Biochemist: The target is the ribosomal processing cysteine protease Prp from Holdemania, with this sequence: MIRIKLTERQGKAETLLAEGHAGYAEMGQDLVCAGVSCITIGTNNALDELAPGTFQSETREGYLKIRILNLDDPTAQLVLRTAWIQLQTIAESYPEFIKLKKQEV

The starting design is a nanobody: QVQLVESGGGLVQAGGSLRLSCAASGLVAYLNVVAWFRRAPGKEREFVAAIRWMTERTYYADSVKGRFTISRDHAKNTVSLQMNSLRPEDTAVYYCAAANTWTEAGLIYPEGYQYWGQGTRVTVSA

Modelled complex:
Amino acid sequence: MIRIKLTERQGKAETLLAEGHAGYAEMGQDLVCAGVSCITIGTNNALDELAPGTFQSETREGYLKIRILNLDDPTAQLVLRTAWIQLQTIAESYPEFIKLKKQEV
Amino acid sequence: QVQLVESGGGLVQAGGSLRLSCAASGLVAYLNVVAWFRRAPGKEREFVAAIRWMTERTYYADSVKGRFTISRDHAKNTVSLQMNSLRPEDTAVYYCAAANTWTEAGLIYPEGYQYWGQGTRVTVSA
Repeated sequence: MIRIKLTERQGKAETLLAEGHAGYAEMGQDLVCAGVSCITIGTNNALDELAPGTFQSETREGYLKIRILNLDDPTAQLVLRTAWIQLQTIAESYPEFIKLKKQEV
Repeated sequence: QVQLVESGGGLVQAGGSLRLSCAASGLVAYLNVVAWFRRAPGKEREFVAAIRWMTERTYYADSVKGRFTISRDHAKNTVSLQMNSLRPEDTAVYYCAAANTWTEAGLIYPEGYQYWGQGTRVTVSA
């Protein structure tokens, strides 16, 4: 199971956390892992290209964390919220493999 | 999980050039940044240059800007440091470092890097 958490502060996206695996050895689970990796790693790269200096991140196998340091940057917000919508799209099709949670702080 | 091996160090006269290489192996797909640090005799490690692993955005210490160029060879998973117009004060052991974490404000601090090579010695004679 992949678990994704978006943390918001006063309606602004602050932290995207993705952790876990869909199950590497089972049929169909490779598609979910590939989709999540494309969105999460791709978002890390998109923030670096389009909104440099606005964020910090940590990546390792089965783990990604992105934190927006400048919450008022409109490009960083757009990129991170787009990632959330894309992950919701996967979760609607594959609810057994991926769970999403949004949390206000 | 990531191994780094430096090569290309040696002795060179002032004004000369050297090219250092850092070969990365293991779980390199999750790297955020690769950097070069150096340690001169009697001094602490200092930041030289860094490159973002995927986007290849580059960063340089002021002391080397315009003289050194960091680059990545995607085919070989290597990061190179081209050092031109070398000076005696560039004499140091040069270390390759890599991290799974990223913050631009912290890139100059050795504590932000999880993986280190063993170093390659560069000596610049007057």

How does it sit on Prp?

Structural biologist: All structures and outcomes here are computed predictions, not measurements. Numbering runs sequentially along each chain, without an antibody scheme.

In CDR1, Tyr30 lies against target Thr59, Arg60 and Glu61, while Asn32 hydrogen-bonds to target Asn44 and Thr59. CDR2 meets a helix: Arg52 forms a salt bridge with target Asp48, Thr55 hydrogen-bonds to the same aspartate, and Met54 touches target Asn45. CDR3 follows a strand, with Asn100 and Trp102 pairing backbone to backbone with target Thr59 and Ser57, respectively.

Biochemist: Taking that as the baseline, what does the binder substitution Tyr30Ala do?

Structural biologist: It is predicted to impair binding. Alanine removes the ring that lies along target Thr59, Arg60 and Glu61. Lost packing is a plausible cause, though the variant cannot be placed reliably.

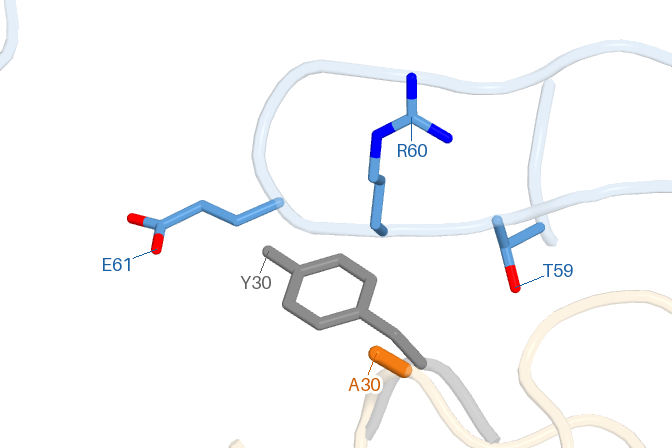
Tyr30Ala is overlaid on the earlier pose, with the old side chain gray, the new one orange, and target Thr59, Arg60 and Glu61 blue. In every panel, a dashed line is a polar contact in that particular model; the discussion ignores those that don't recur across predictions.

Biochemist: What about Asn32Arg/Arg52Met/Met54Tyr?

Structural biologist: That design is predicted to be harmful. Methionine cannot replace Arg52's salt bridge to target Asp48, and the other substitutions add bulk where the baseline meets target Asn44 and Asn45. Without a dependable pose, these remain possible explanations.

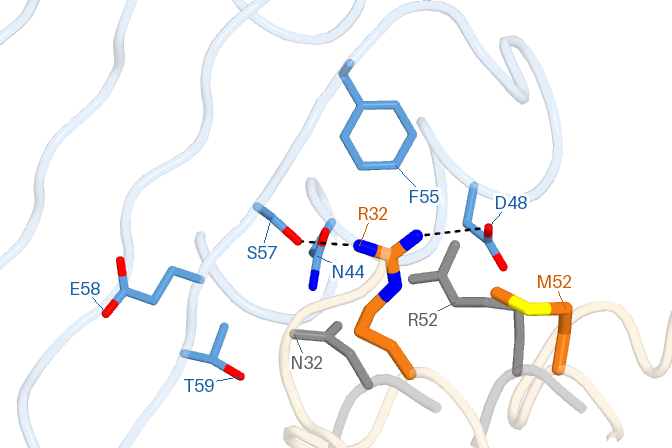
Asn32Arg and Arg52Met appear with target Asn44, Asp48 and Thr59.

Biochemist: And Arg52Lys/Asn100Asp?

Structural biologist: The pair is predicted to be deleterious. Lysine keeps the charge but lacks the branched group that arginine offers target Asp48. Aspartate, unlike Asn100, has no side-chain donor for the backbone of target Thr59. Either could matter, but the new contacts are uncertain.

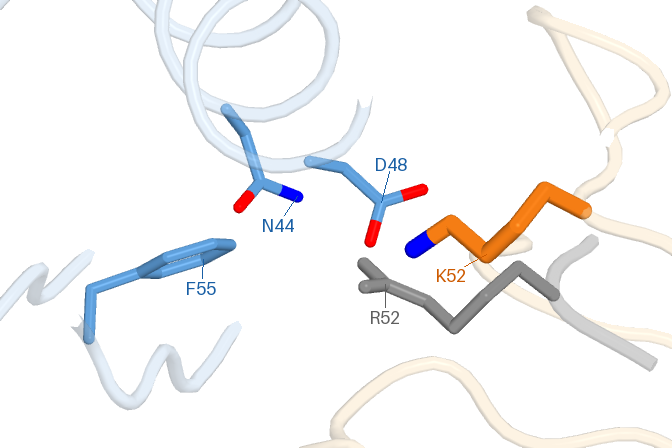
Arg52Lys is shown with target Asn44, Asp48 and Phe55.

Biochemist: How does Tyr30Glu/Arg52Thr fare?

Structural biologist: It is predicted to impair binding, and no trustworthy pose emerges. The binder gives up an aromatic ring and a positive charge, becoming more negative where it faces target Glu61 and Asp48, which probably suits neither.

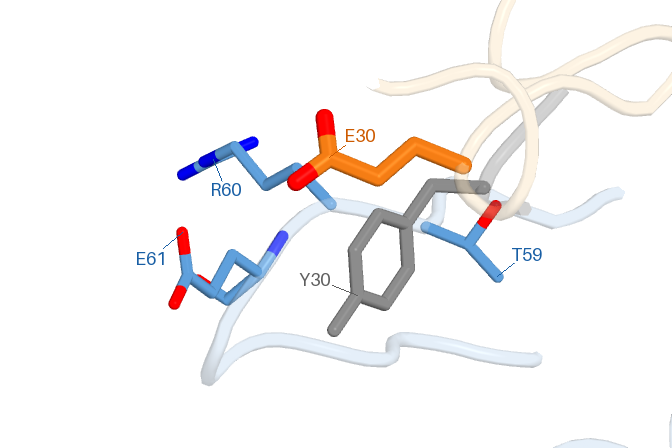
Tyr30Glu is laid onto the earlier pose beside target Thr59, Arg60 and Glu61.

Biochemist: What happens with Leu27Ile/Asn32Val, both in CDR1?

Structural biologist: They are predicted to be harmful together. Leu27 only grazes target Glu61, whereas Asn32 makes hydrogen bonds that a valine side chain cannot. That suggests position 32 as the cause, although the substitutions are not separated and the placement is unresolved.

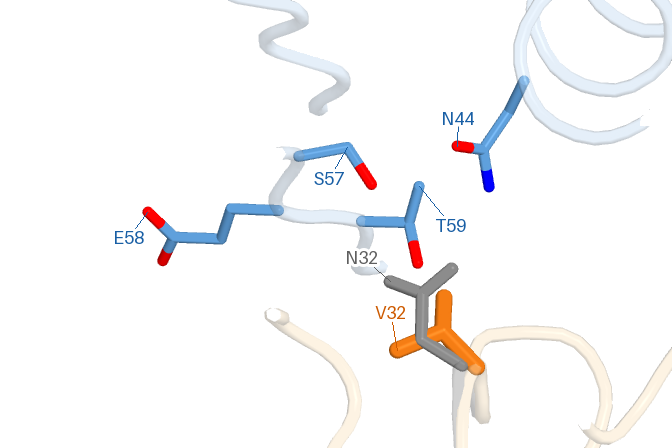
Asn32Val is superimposed on the earlier pose near target Asn44, Ser57 and Thr59.

Biochemist: And Val28Ile/Tyr30Ser/Asn32Leu, in the same loop?

Structural biologist: This design is predicted to be deleterious. Val28 has no lasting target contact, but serine removes Tyr30's broad packing surface and leucine removes Asn32's polar amide. Both losses could contribute; where the altered loop settles is unclear.

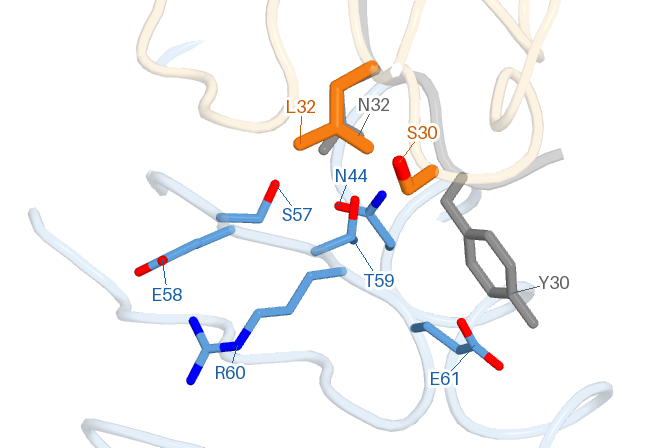
Asn32Leu and Tyr30Ser appear with target Asn44 and Ser57 through Glu61.

Biochemist: What about Asn32Ser/Tyr59Pro/Thr101Val?

Structural biologist: It is predicted to impair binding. Serine may be too short to reach Asn32's partners, and valine removes a hydroxyl beside target Glu58. Binder Tyr59 only brushes target Asp48, but proline could distort the backbone there. No reliable pose distinguishes these possibilities.

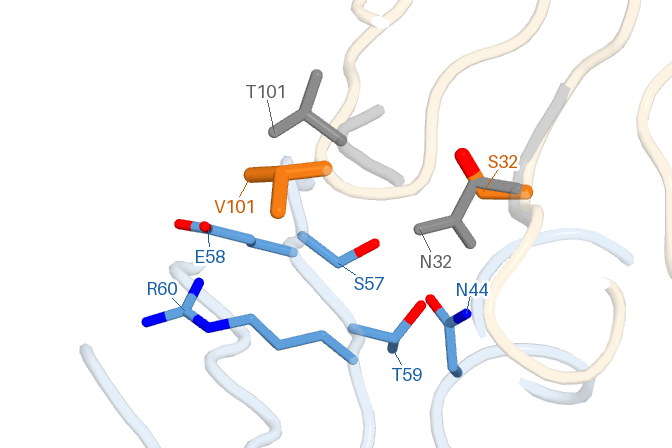
Asn32Ser and Thr101Val are overlaid on the earlier pose with target Asn44, Glu58 and Thr59.

Biochemist: How about Leu27Ile/Arg52Ile/Thr55Leu?

Structural biologist: The combination is predicted to be harmful. Its arrangement is uncertain, but hydrocarbon side chains at 52 and 55 can supply neither the salt bridge nor the hydrogen bond to target Asp48. The starting design remains the baseline.

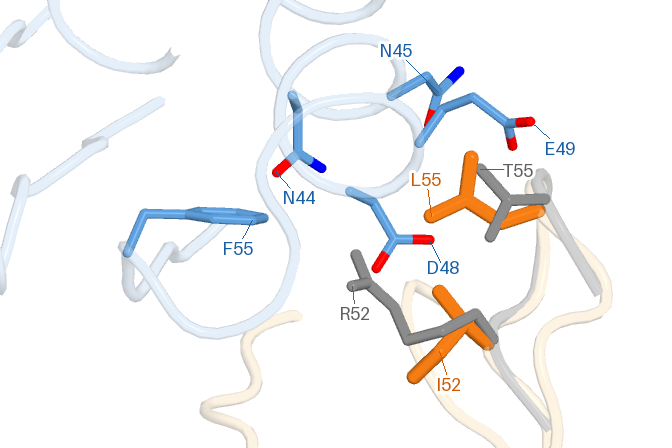
Thr55Leu and Arg52Ile are laid onto the earlier pose near target Asn45, Asp48 and Glu49.

Biochemist: What does Met54Asn/Asn100Gly/Leu107Arg do?

Structural biologist: It is predicted to improve binding greatly and becomes the baseline. Asn54 only skims target Ile41 and Asn45, Gly100 keeps the backbone pairing with target Thr59 while losing the side-chain bond, and position 107 has no steady contact before or after.

The gains appear elsewhere: Asn32 adds a hydrogen bond to target Ser57, and Thr55 now rests against target Glu49. The loops may seat better, but no single substitution can take the credit.

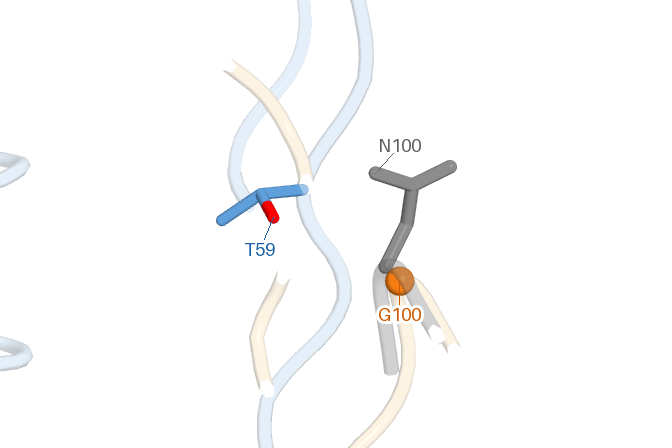
Asn100Gly is shown beside target Thr59.

Biochemist: On that baseline, what about Asn32Gln?

Structural biologist: It is predicted to be beneficial and is carried forward. Gln32 hydrogen-bonds to the same target residues, Asn44, Ser57 and Thr59. Its extra methylene may let the amide span helix and strand with better geometry, although the unchanged partners alone do not explain the gain.

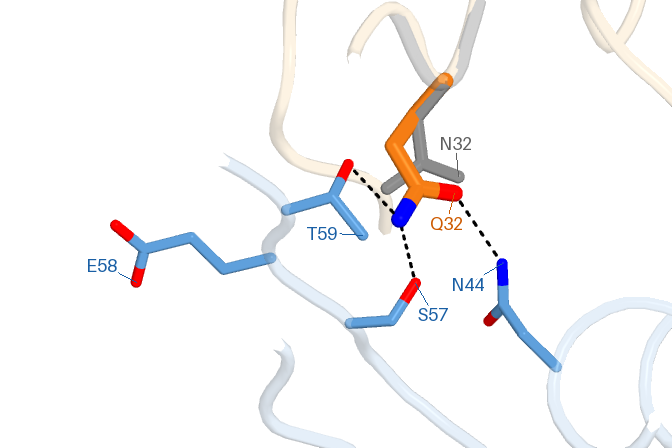
Asn32Gln appears with target Asn44, Ser57, Glu58 and Thr59.

Biochemist: And Gln32Asn/Ala99Ser?

Structural biologist: That is predicted to be harmful. Position 32 keeps its partners, and position 99 makes no stable target contact with either side chain. The result fits a preference for glutamine's reach, though an indirect effect of Ser99 is possible.

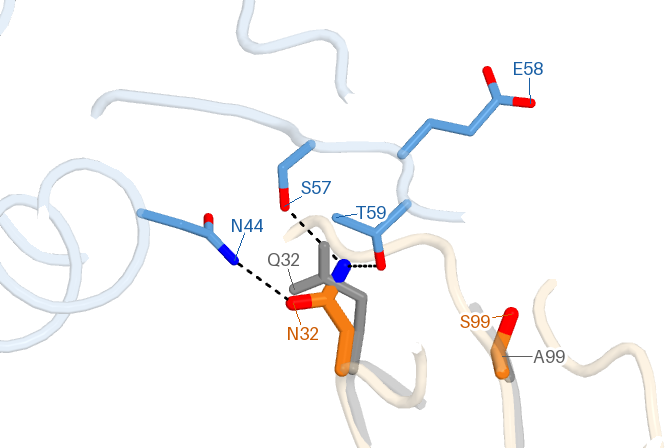
Gln32Asn and Ala99Ser are shown with target Asn44, Ser57 and Thr59.

Biochemist: How does Tyr30Phe/Gly100Ala compare?

Structural biologist: It is predicted to be strongly deleterious. Phe30 still lies against target Arg60 and Glu61, and both positions keep their backbone bonds to target Thr59. The contacts do not explain why losing a hydroxyl and adding a methyl should cost so much.

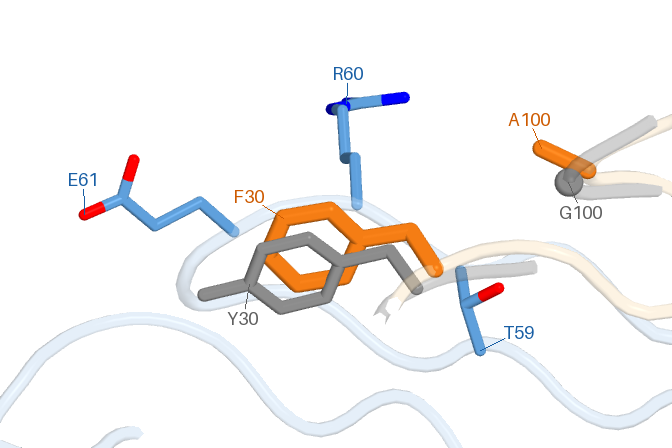
Tyr30Phe and Gly100Ala appear beside target Thr59, Arg60 and Glu61.

Biochemist: What about Thr101Glu in CDR3?

Structural biologist: It is predicted to be neutral, so the baseline keeps threonine. Glutamate maintains the packing against target Glu58 while bringing like charges close. Perhaps its flexibility and the surrounding water soften the repulsion.

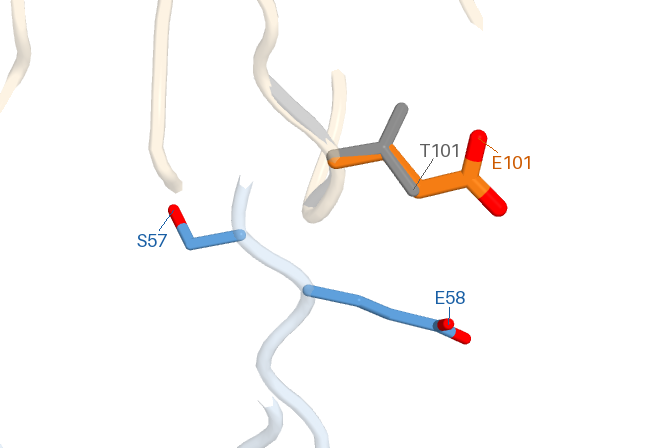
Thr101Glu is shown with target Ser57 and Glu58.

Biochemist: And Tyr30Glu/Arg57Val?

Structural biologist: This design is predicted to impair binding severely, and it has no convincing pose. Glutamate again replaces the ring near target Glu61, while valine shortens the side chain that reaches target Pro52. I suspect the loss of tyrosine, given the alanine result, but valine may contribute.

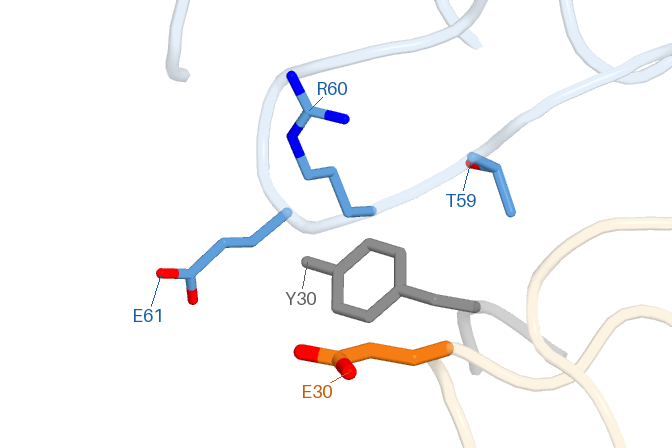
Tyr30Glu appears with target Thr59, Arg60 and Glu61.

Biochemist: What happens with Arg57Ile/Gly100Asn?

Structural biologist: The pair is predicted to be helpful and becomes the baseline. Where Arg57 leans on target Pro52, Ile57 packs against helical target residues Asp48 and Glu49, presumably along their carbon portions. Restored Asn100 keeps the backbone pairing and adds hydrogen bonding to target Thr59, against which Tyr30 packs again. Either substitution, or both, could be responsible.

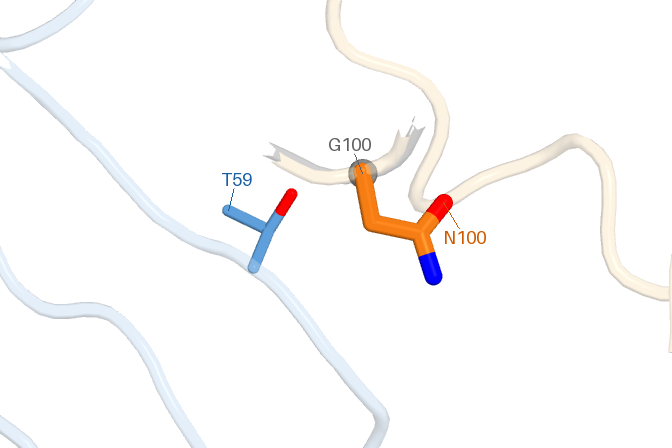
Gly100Asn is shown beside target Thr59.

Biochemist: How about Asn54Leu/Trp102Asn/Glu104Val?

Structural biologist: It is predicted to be very harmful. In the baseline, Trp102 packs against target Phe55, Glu104 hydrogen-bonds to the backbone of target Gly53, and Asn54 is marginal. Losing the large ring and the carboxylate could loosen CDR3, though the variant's position is too uncertain to confirm that.

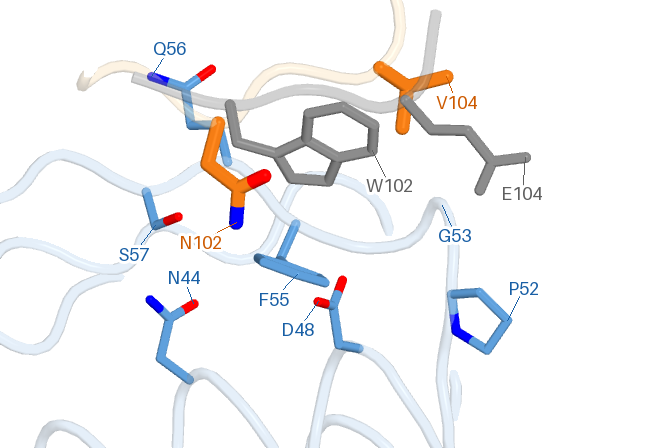
Trp102Asn and Glu104Val are overlaid on the earlier pose near target Gly53, Phe55 and Ser57.

Biochemist: What does Ile57Arg/Ile108Val do?

Structural biologist: It is predicted to be deleterious. Arg57 returns to target Pro52, giving up the packing against target Asp48 and Glu49. Position 108 has no persistent target contact either way. This supports isoleucine at 57, although Val108 could act within the nanobody.

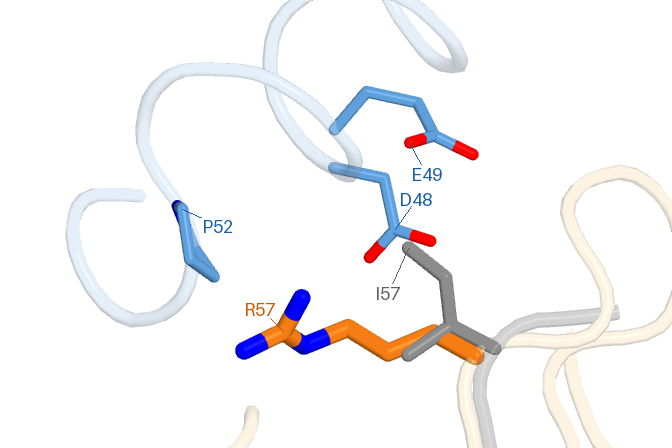
Ile57Arg appears with target Asp48, Glu49 and Pro52.

Biochemist: And Asn100Arg/Thr101Arg/Glu104Tyr?

Structural biologist: That design is predicted to impair binding greatly. Arginines might seem suited to target Glu58, but all three substitutions add bulk where CDR3 follows the target closely, and Glu104's carboxylate is lost beside target Gly53. With no credible pose, crowding is only a guess.

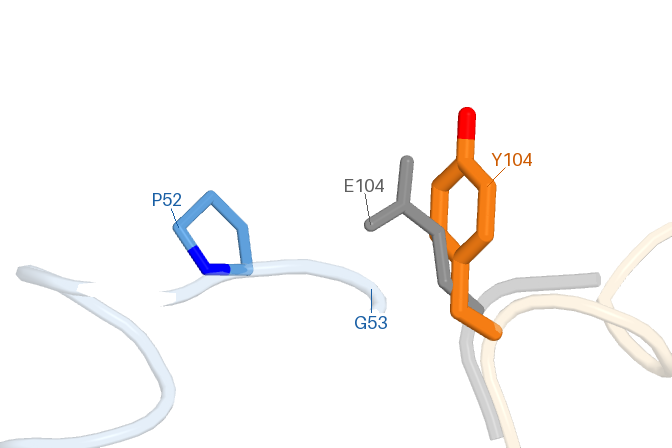
Glu104Tyr is laid onto the earlier pose beside target Pro52 and Gly53.

Biochemist: What about Thr55Tyr in CDR2?

Structural biologist: It is predicted to be strongly deleterious. Tyrosine still touches target Asn45 and Glu49 and gains a hydrogen bond to the latter, while binder Asn54 gains a backbone bond to target Asn45. However, threonine's packing and hydrogen bond with target Asp48 disappear, as does Gln32's bond to target Asn44. The ring probably shifts the binder on the helix, and the new bonds do not appear to compensate.

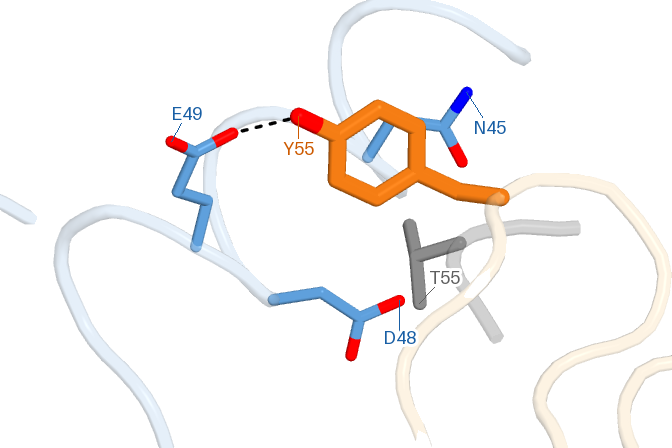
Thr55Tyr is shown with target Asn45, Asp48 and Glu49.

Biochemist: Which design comes out best overall?

Structural biologist: The one carrying Asn32Gln/Met54Asn/Arg57Ile/Leu107Arg, with position 100 back at asparagine. It is predicted to bind far better than the start, with a confidently modelled interface. Its sequence is: QVQLVESGGGLVQAGGSLRLSCAASGLVAYLQVVAWFRRAPGKEREFVAAIRWNTEITYYADSVKGRFTISRDHAKNTVSLQMNSLRPEDTAVYYCAAANTWTEAGRIYPEGYQYWGQGTRVTVSA

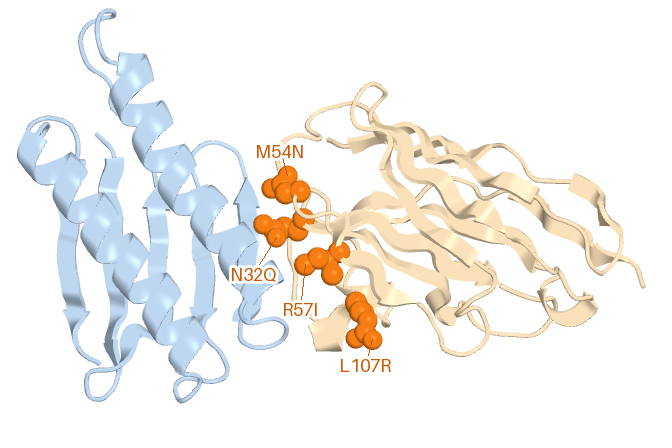
The whole complex shows the target in pale blue and the binder in pale orange, with side chains that differ from the start as orange spheres.

Biochemist: So what does this target want from a binder?

Structural biologist: The predictions favor holding its helix and strand together. At the helix, they favor a positive Arg52 and a small, polar Thr55 for target Asp48, with hydrophobic Ile57 alongside. Gln32, the only gain isolated by a single substitution, links target Asn44, Ser57 and Thr59 through a long amide side chain.

Along the strand and its flanking loops, they favor backbone pairing from Asn100 and Trp102, aromatic packing from Tyr30 and Trp102, and Glu104 reaching target Gly53. Thr103 rests against target Gln56, and Thr101 tolerates glutamate. Asn54 and Arg107 arrive together in the large gain, but their individual roles are unresolved.

The clearest things to avoid are alanine at 30 and tyrosine at 55. Combined substitutions also argue, less directly, against replacing Arg52, making position 32 hydrophobic, or changing several CDR3 contacts at once.